# Reading a minibinder's interface with ribosomal protein bS20

The surface we are looking at is mostly helical, with lysines and arginines standing among small polar side chains and hydrophobic ones. It belongs to the bacterial small ribosomal subunit protein bS20, and a minibinder of 67 residues covers it.

Here is the target: MARKNLSALKRVRQSEKRRLRNQAWKSRIKTFTKKVEAAIQANNPDEAQQMLKEAIRVICKASSKGVIHKNTASRKISRLTRKVNEAFKSEAA

And here is the starting binder: SPEEEEQDRRMINFMLRAVRGMYPEADRKDVEEAFKIMKKEKDWGIGADLFWELIERIAEEKRAAAQ

Backbone model:
């Protein structure tokens, strides 16, 4: 039975490779999110802004690779940006 | 497509908030132009690097012009 469906076996292997890649990218997004949060806790606005740029870079890359949907990327950017701006009362104000 | 345009508009809105928090000199038109350049890159990690380089340059130019 398994021998008769080589296309299904290929799809399983490709699906597993994609799952592992997606998991790695999501873990990397989480890592940079935590770095932003750590900079906020340290009350270091310059570091928080730098880490926010890096987090946005990783989120955008994951989106362009199809790891996360653009709407998901937008929500992640929005939440993280809001945290930084609220912690330091926005540089524009 | 209309869906893609809405996704872009939403991303621009949130990028604008991040930009204004760091570079208050840059405005929405600056962000829209930088995002357009970002979108041309297949790798949006490279695109994001270009986006920030453009915004930083624009902000520096506007600060210098105001002095």
């Amino acid at each position: 039975m398994a021998r008769k469906n080589l296309s299904a076996l290929k799809r399983v292997r490709q699906s597993e490779k994609r799952r592992l890649r997606n998991q790695a990218w999501k873990s990397r997004i989480k890592t940079f999110t935590k770095k932003v949060e750590a900079a906020i806790q340290a009350n270091n606005p310059d570091e928080a802004q730098q880490m926010l740029k890096e987090a946005i870079r990783v989120i955008c890359k994951a989106s362009s690779k199809g790891v996360i949907h653009k709407n998901t990327a937008s929500r992640k950017i929005s939440r993280l940006t809001r945290k930084v701006n609220e912690a330091f009362k926005s540089e524009a104000a | 497509s209309p869906e893609e345009e809405e996704q872009d508009r939403r991303m621009i809105n949130f990028m604008l908030r991040a930009v204004r928090g760091m570079y208050p000199e840059a405005d929405r038109k600056d962000v829209e132009e930088a995002f357009k350049i970002m979108k041309k890159e297949k790798d949006w990690g490279i695109g994001a690097d270009l986006f920030w380089e453009l915004i930083e340059r624009i902000a520096e130019e506007k600060r210098a012009a105001a002095q």

All the structures and outcomes that follow come from computation, with no affinity measured. Each step mutates the incumbent, our best binder so far, and is judged against it.

## Around the target's Cys60 and Lys70

We begin with Q7H+A48M, which is predicted to bind far worse. In the starting binder, Gln7 on helix 1 rests against the target's Lys70, and Ala48 on helix 3 against its Arg57. The variant cannot be placed reliably. Methionine may crowd a space that suits alanine, but either mutation could be responsible.

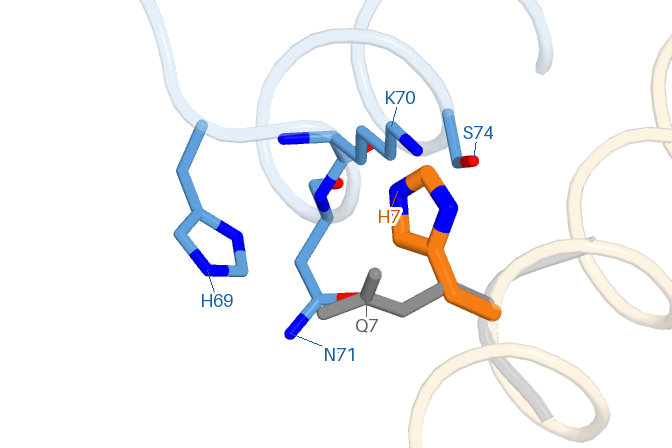
Q7H is overlaid on the earlier pose, with the old side chain gray, the new one orange, and target His69, Lys70, Asn71 and Ser74 blue. The close-ups each come from a single predicted structure, whose polar contacts are dashed; the discussion ignores those that don't recur across predictions.

With Q7M+M38R, computed binding goes down sharply. Besides changing the partner of target Lys70, this step puts a charge on helix 2, where the binder's Met38 meets the target's Cys60. Burying that charge could be costly, though we have no dependable structure to check.

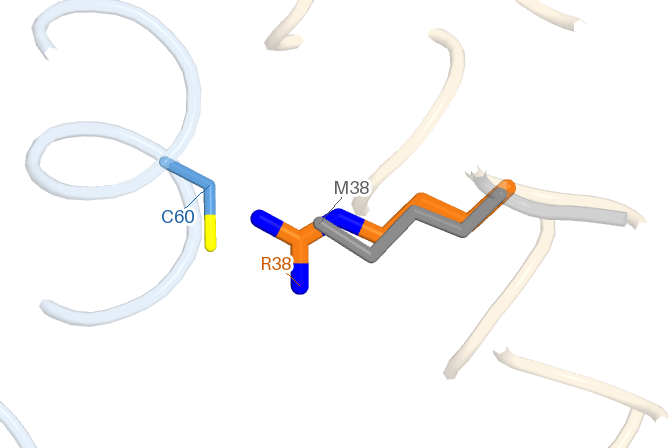
M38R is superimposed on the earlier pose beside target Cys60.

## The charged contacts and the end of helix 1

Next comes R17E, which leaves computed binding about the same. On helix 1, Arg17 sits near a like charge, target Arg82, and makes a backbone hydrogen bond with target Asn85. Glutamate instead forms a salt bridge to that arginine and leans on target Thr81. The attractive pairing brings no clear gain, so we keep the starting design.

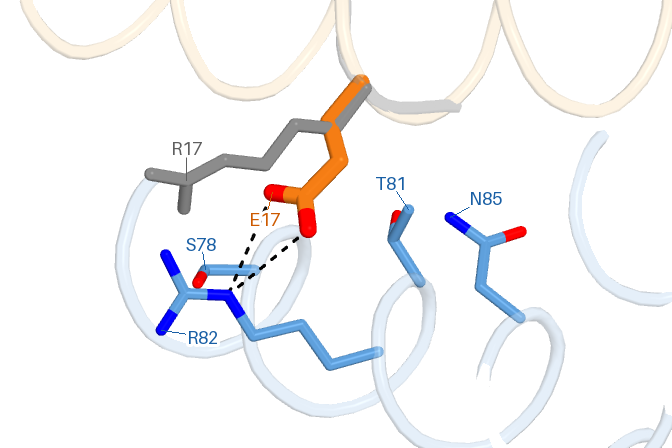
R17E appears with target Ser78, Thr81, Arg82 and Asn85.

R20I+D43E is predicted to impair binding severely. The binder's Arg20, on helix 1, has no steady partner, while its loop residue Asp43 forms a salt bridge with target Lys61. Glutamate keeps the charge but adds a carbon, perhaps spoiling the fit. With two mutations and no trustworthy pose, that remains a guess.

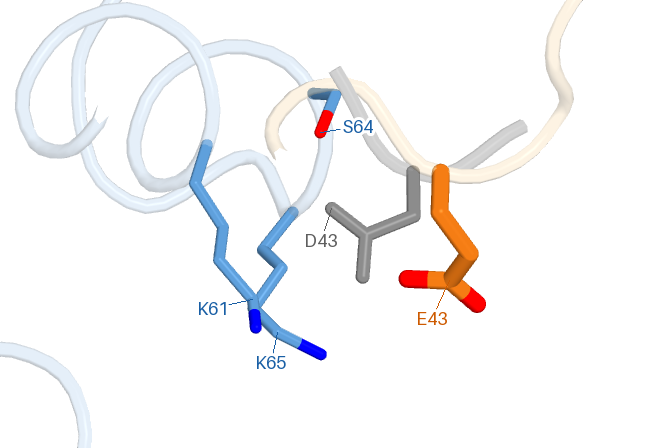
D43E is laid onto the earlier pose near target Lys61, Ser64 and Lys65.

M22Q, on its own, is predicted to be very harmful. Met22 ends helix 1 and lies against the target's Gln49, Leu52 and Lys53. Glutamine is similar in size but polar, and the variant has no convincing placement, suggesting that this site needs a hydrophobic side chain.

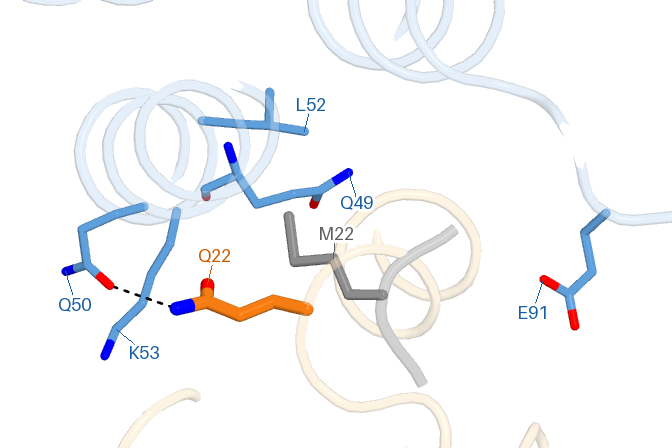
M22Q is shown with target Gln49, Gln50, Leu52 and Lys53.

When we try E56R, it badly underperforms in silico. Glu56 on helix 3 forms a salt bridge with target Lys53. The new contacts are uncertain, but reversing the charge plausibly turns attraction into repulsion.

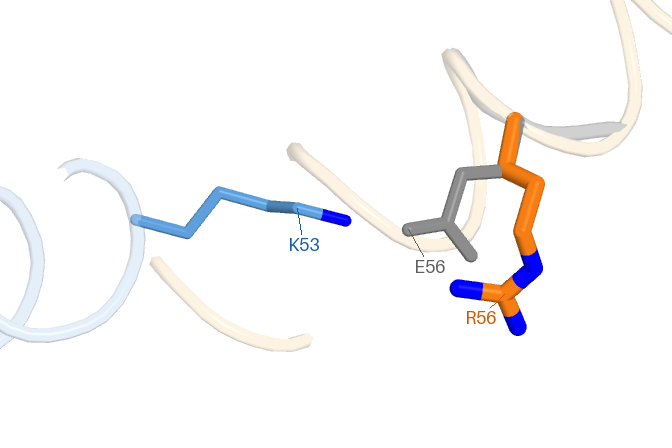
E56R is overlaid on the earlier pose next to target Lys53.

## Along the face of helix 1

M15L+R20K is predicted to bind much worse. The binder's Met15 touches target Ile56, and its Arg20 holds no lasting contact. Both mutations are conservative, yet no reliable pose emerges, and the contacts do not explain so large a loss.

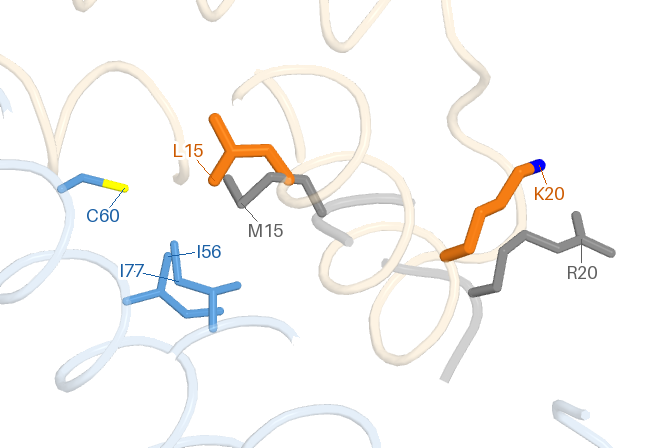
M15L+R20K is drawn with target Ile56, Cys60 and Ile77.

M15L+R17E is predicted to bind better, and becomes the incumbent. Leu15 only grazes target Ile56, while Glu17 replaces repulsion from target Arg82 with a salt bridge and keeps the backbone hydrogen bond to target Asn85. Recall that R17E alone changes little and that M15L fares poorly with R20K. The benefit may therefore depend on the combination.

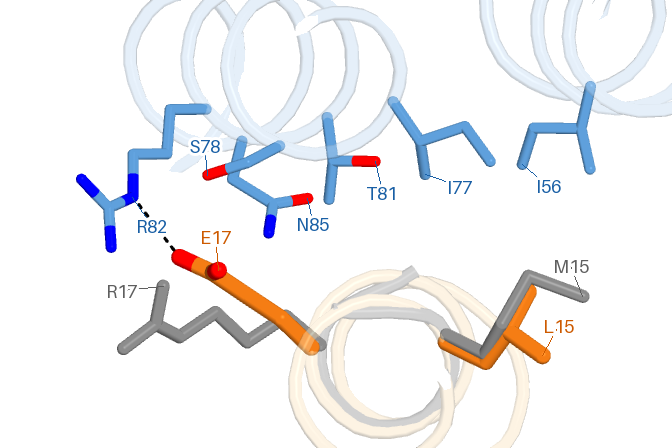
M15L+R17E appears among target Ile56, Ile77, Thr81, Arg82 and Asn85.

Now we add F14Q, and computed binding goes up greatly. Phe14 lies against the target's Ser74 and Ser78. Glutamine keeps both contacts, reaches target Ile77 and makes a hydrogen bond to Ser78, while the binder's Met11 shifts from target Ser74 to Ala73. An amide probably suits these serines because it can pair with a hydroxyl as a phenyl ring cannot. We carry this mutation forward too.

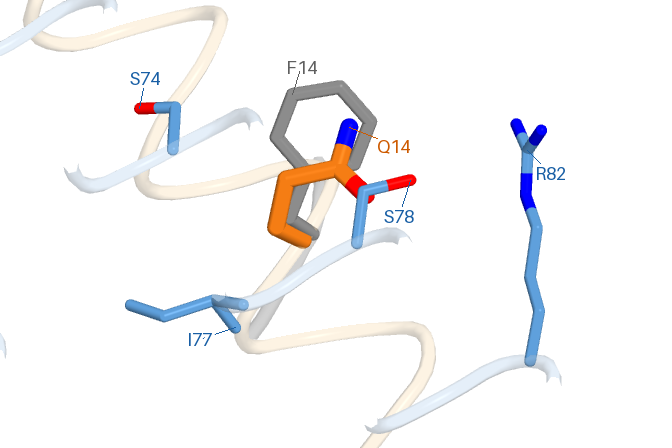
F14Q is seen with target Ser74, Ile77, Ser78 and Arg82.

## The turn into helix 3 and the flanks of helix 1

W44V is predicted to impair binding. At the start of helix 3, Trp44 spans the target's Cys60, Ser64 and Lys70, with a backbone hydrogen bond to Ser64. Valine touches target Cys60, Lys61 and Ser64 but loses Lys70 and that bond, and the binder's Asp43 loses its salt bridge. Despite some new contacts nearby, valine seems too small to replace the ring.

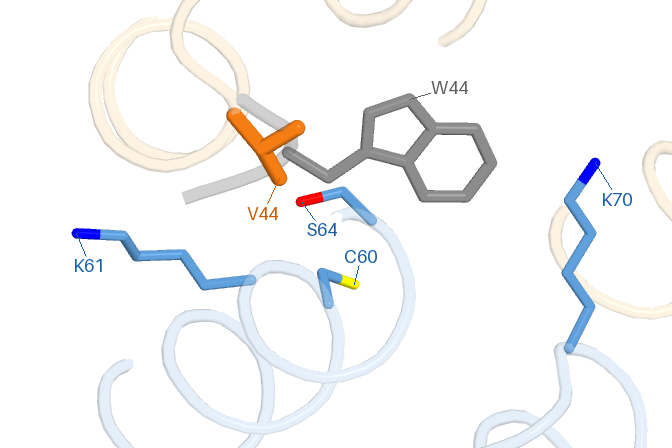
W44V is shown against target Cys60, Lys61, Ser64 and Lys70.

For Q7R+D43E, computed binding goes down steeply. Arginine would bring a positive charge to where binder Gln7 meets target Lys70, and glutamate again lengthens the partner of target Lys61. Either could hurt, and the modelled complex is too uncertain to tell us more.

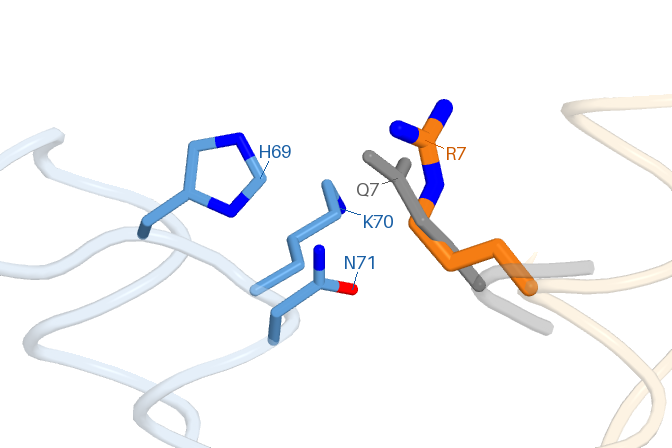
Q7R is drawn near target His69, Lys70 and Asn71.

G21Q+D43E underperforms in silico by a wide margin. Gly21 on helix 1 makes a backbone hydrogen bond to target Gln49, whereas glutamine bonds to the backbone of target Thr81 and touches Asn85. Glu43 holds no steady contact, and binder Trp44 loses target Cys60. Changes at such distant sites suggest that the whole binder shifts.

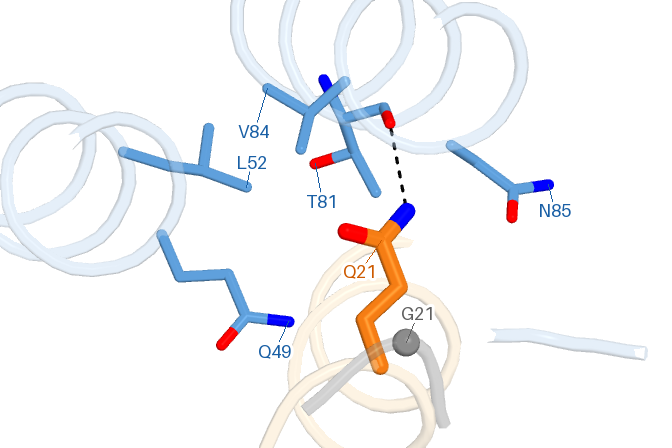
G21Q appears with target Gln49, Leu52, Thr81 and Asn85.

The pair A18N+K42Y is predicted to be highly harmful. Ala18 on helix 1 lightly brushes the target's Leu52, Ile56 and Thr81, and the binder's loop residue Lys42 just reaches target Ser64. Asparagine may be too large and polar for that mostly hydrophobic niche, but we lack a credible pose and cannot clear the tyrosine.

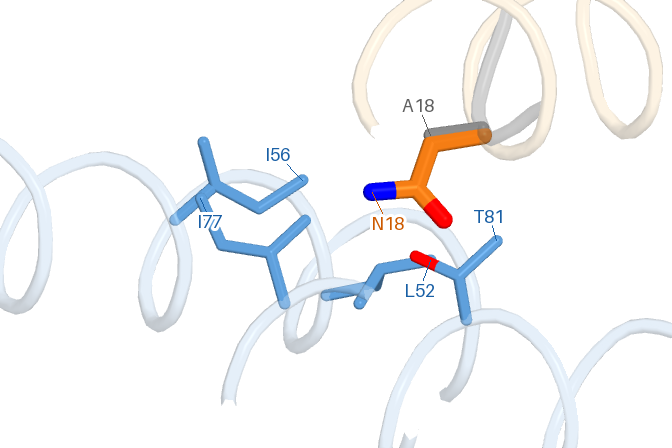
A18N is superimposed on the earlier pose among target Leu52, Ile56, Ile77 and Thr81.

## Helix 3 and the amino-terminal end

E56V is predicted to be harmless, with no real gain, so the incumbent stays. Valine gives up the salt bridge to target Lys53 and scarcely reaches that residue. Set this beside E56R: the bridge looks dispensable, so arginine's penalty more likely comes from its own charge or bulk.

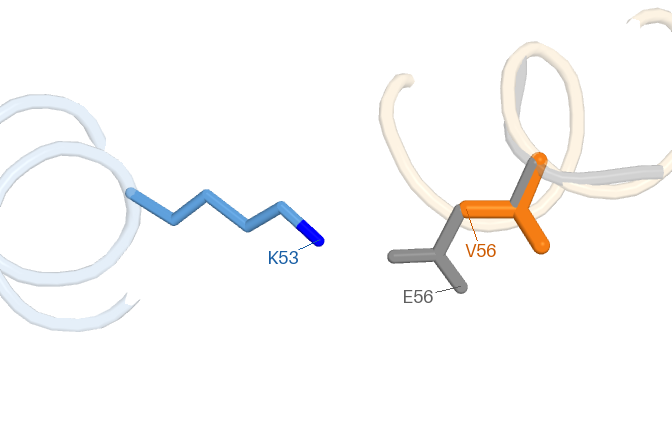
E56V is shown beside target Lys53.

With E3I, computed binding is essentially unchanged, and we again keep the incumbent. Glu3, early in helix 1, only skims target His69, and isoleucine finds no stable partner. This position probably lies too far out to matter much.

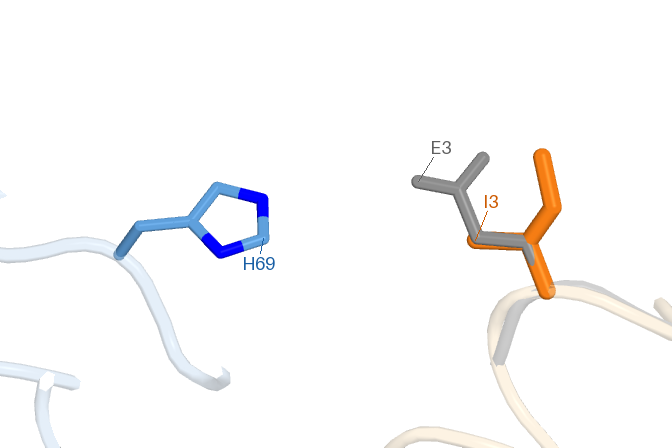
E3I is drawn with target His69.

R10H+W52Y is predicted to bind far worse. Arg10 on helix 1 makes a hydrogen bond to target Asn71; the shorter histidine loses it and merely grazes target Ser74. On helix 3, tyrosine retains Trp52's contact with target Lys53 and adds Ile56. The binder's Met11 and Gln14 both lose target Ile77, which hints at a loosened helix 1, although neither mutation is tested alone.

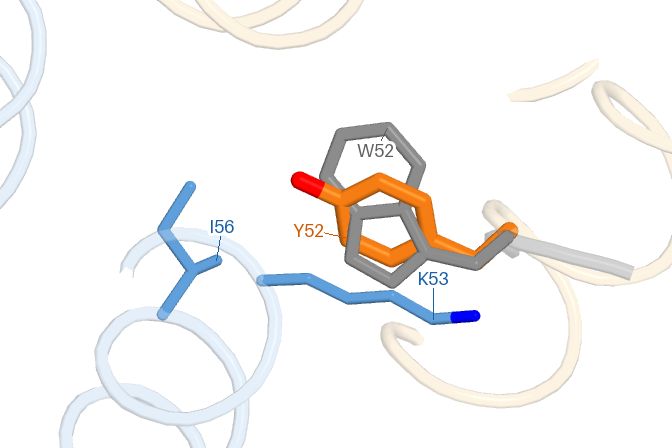
W52Y appears with target Lys53 and Ile56.

M22S+W44Q is predicted to impair binding greatly. Serine trades Met22's broad contact for a hydrogen bond to target Gln49, and glutamine keeps none of Trp44's contacts. The backbone hydrogen bonds at binder Glu17 and Gly21 also disappear. Contacts gained elsewhere apparently cannot make up for two large hydrophobic side chains.

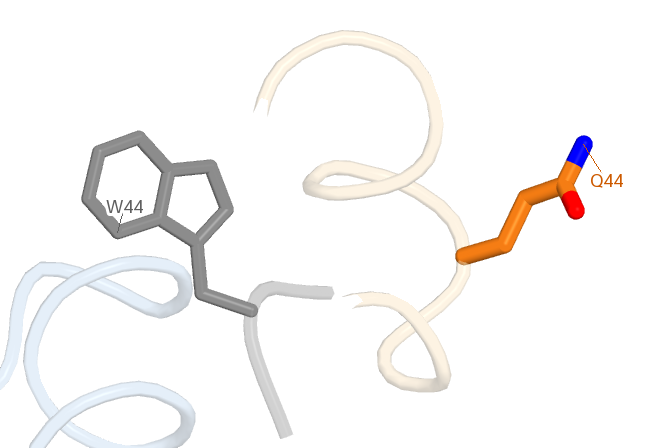
W44Q is shown with the old binder laid onto the new pose, and no target residue near enough to draw.

With E3T+W44I, computed binding goes down a long way. Threonine loses a faint contact with target His69. Isoleucine touches target Cys60 and Lys61 but gives up Ser64 and Lys70. Given E3I and W44V, the missing tryptophan is the likelier cause, though this step does not isolate it.

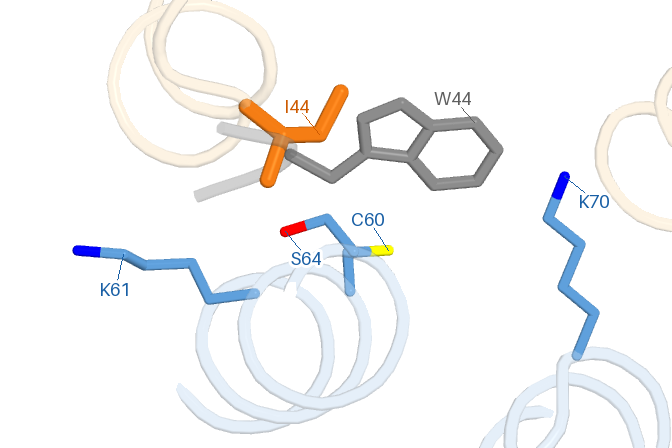
W44I is seen with target Cys60, Lys61, Ser64 and Lys70.

## The interface as a whole

The best design in the series carries F14Q+M15L+R17E and is predicted to bind far better than the start.

Its sequence is: SPEEEEQDRRMINQLLEAVRGMYPEADRKDVEEAFKIMKKEKDWGIGADLFWELIERIAEEKRAAAQ

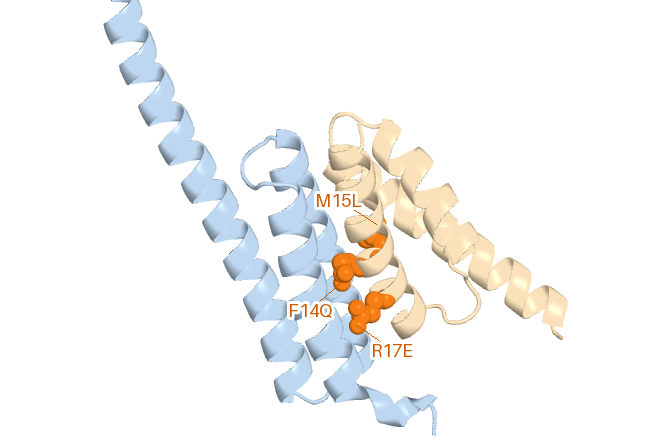
The final complex shows the target in pale blue and the binder in pale orange, with F14Q+M15L+R17E as orange spheres.

So what does this target want from a binder? The predictions favor a hydrogen-bonding glutamine at binder position 14, facing target Ser78, a hydrophobic methionine at 22, against target Leu52, and a large aromatic at 44, spanning target Cys60, Ser64 and Lys70. They also favor binder Leu15 together with Glu17, although the salt bridge to target Arg82 is absent from the final model.

More tentatively, since the evidence comes from paired mutations, they favor keeping the binder's Gln7, Arg10, Met38, Asp43 and Trp52, with small residues at 18, 21 and 48. Binder positions 3 and 56 allow some freedom. What they disfavor is a positive side chain at 56, facing target Lys53, a polar one at 22, or a smaller one at 44.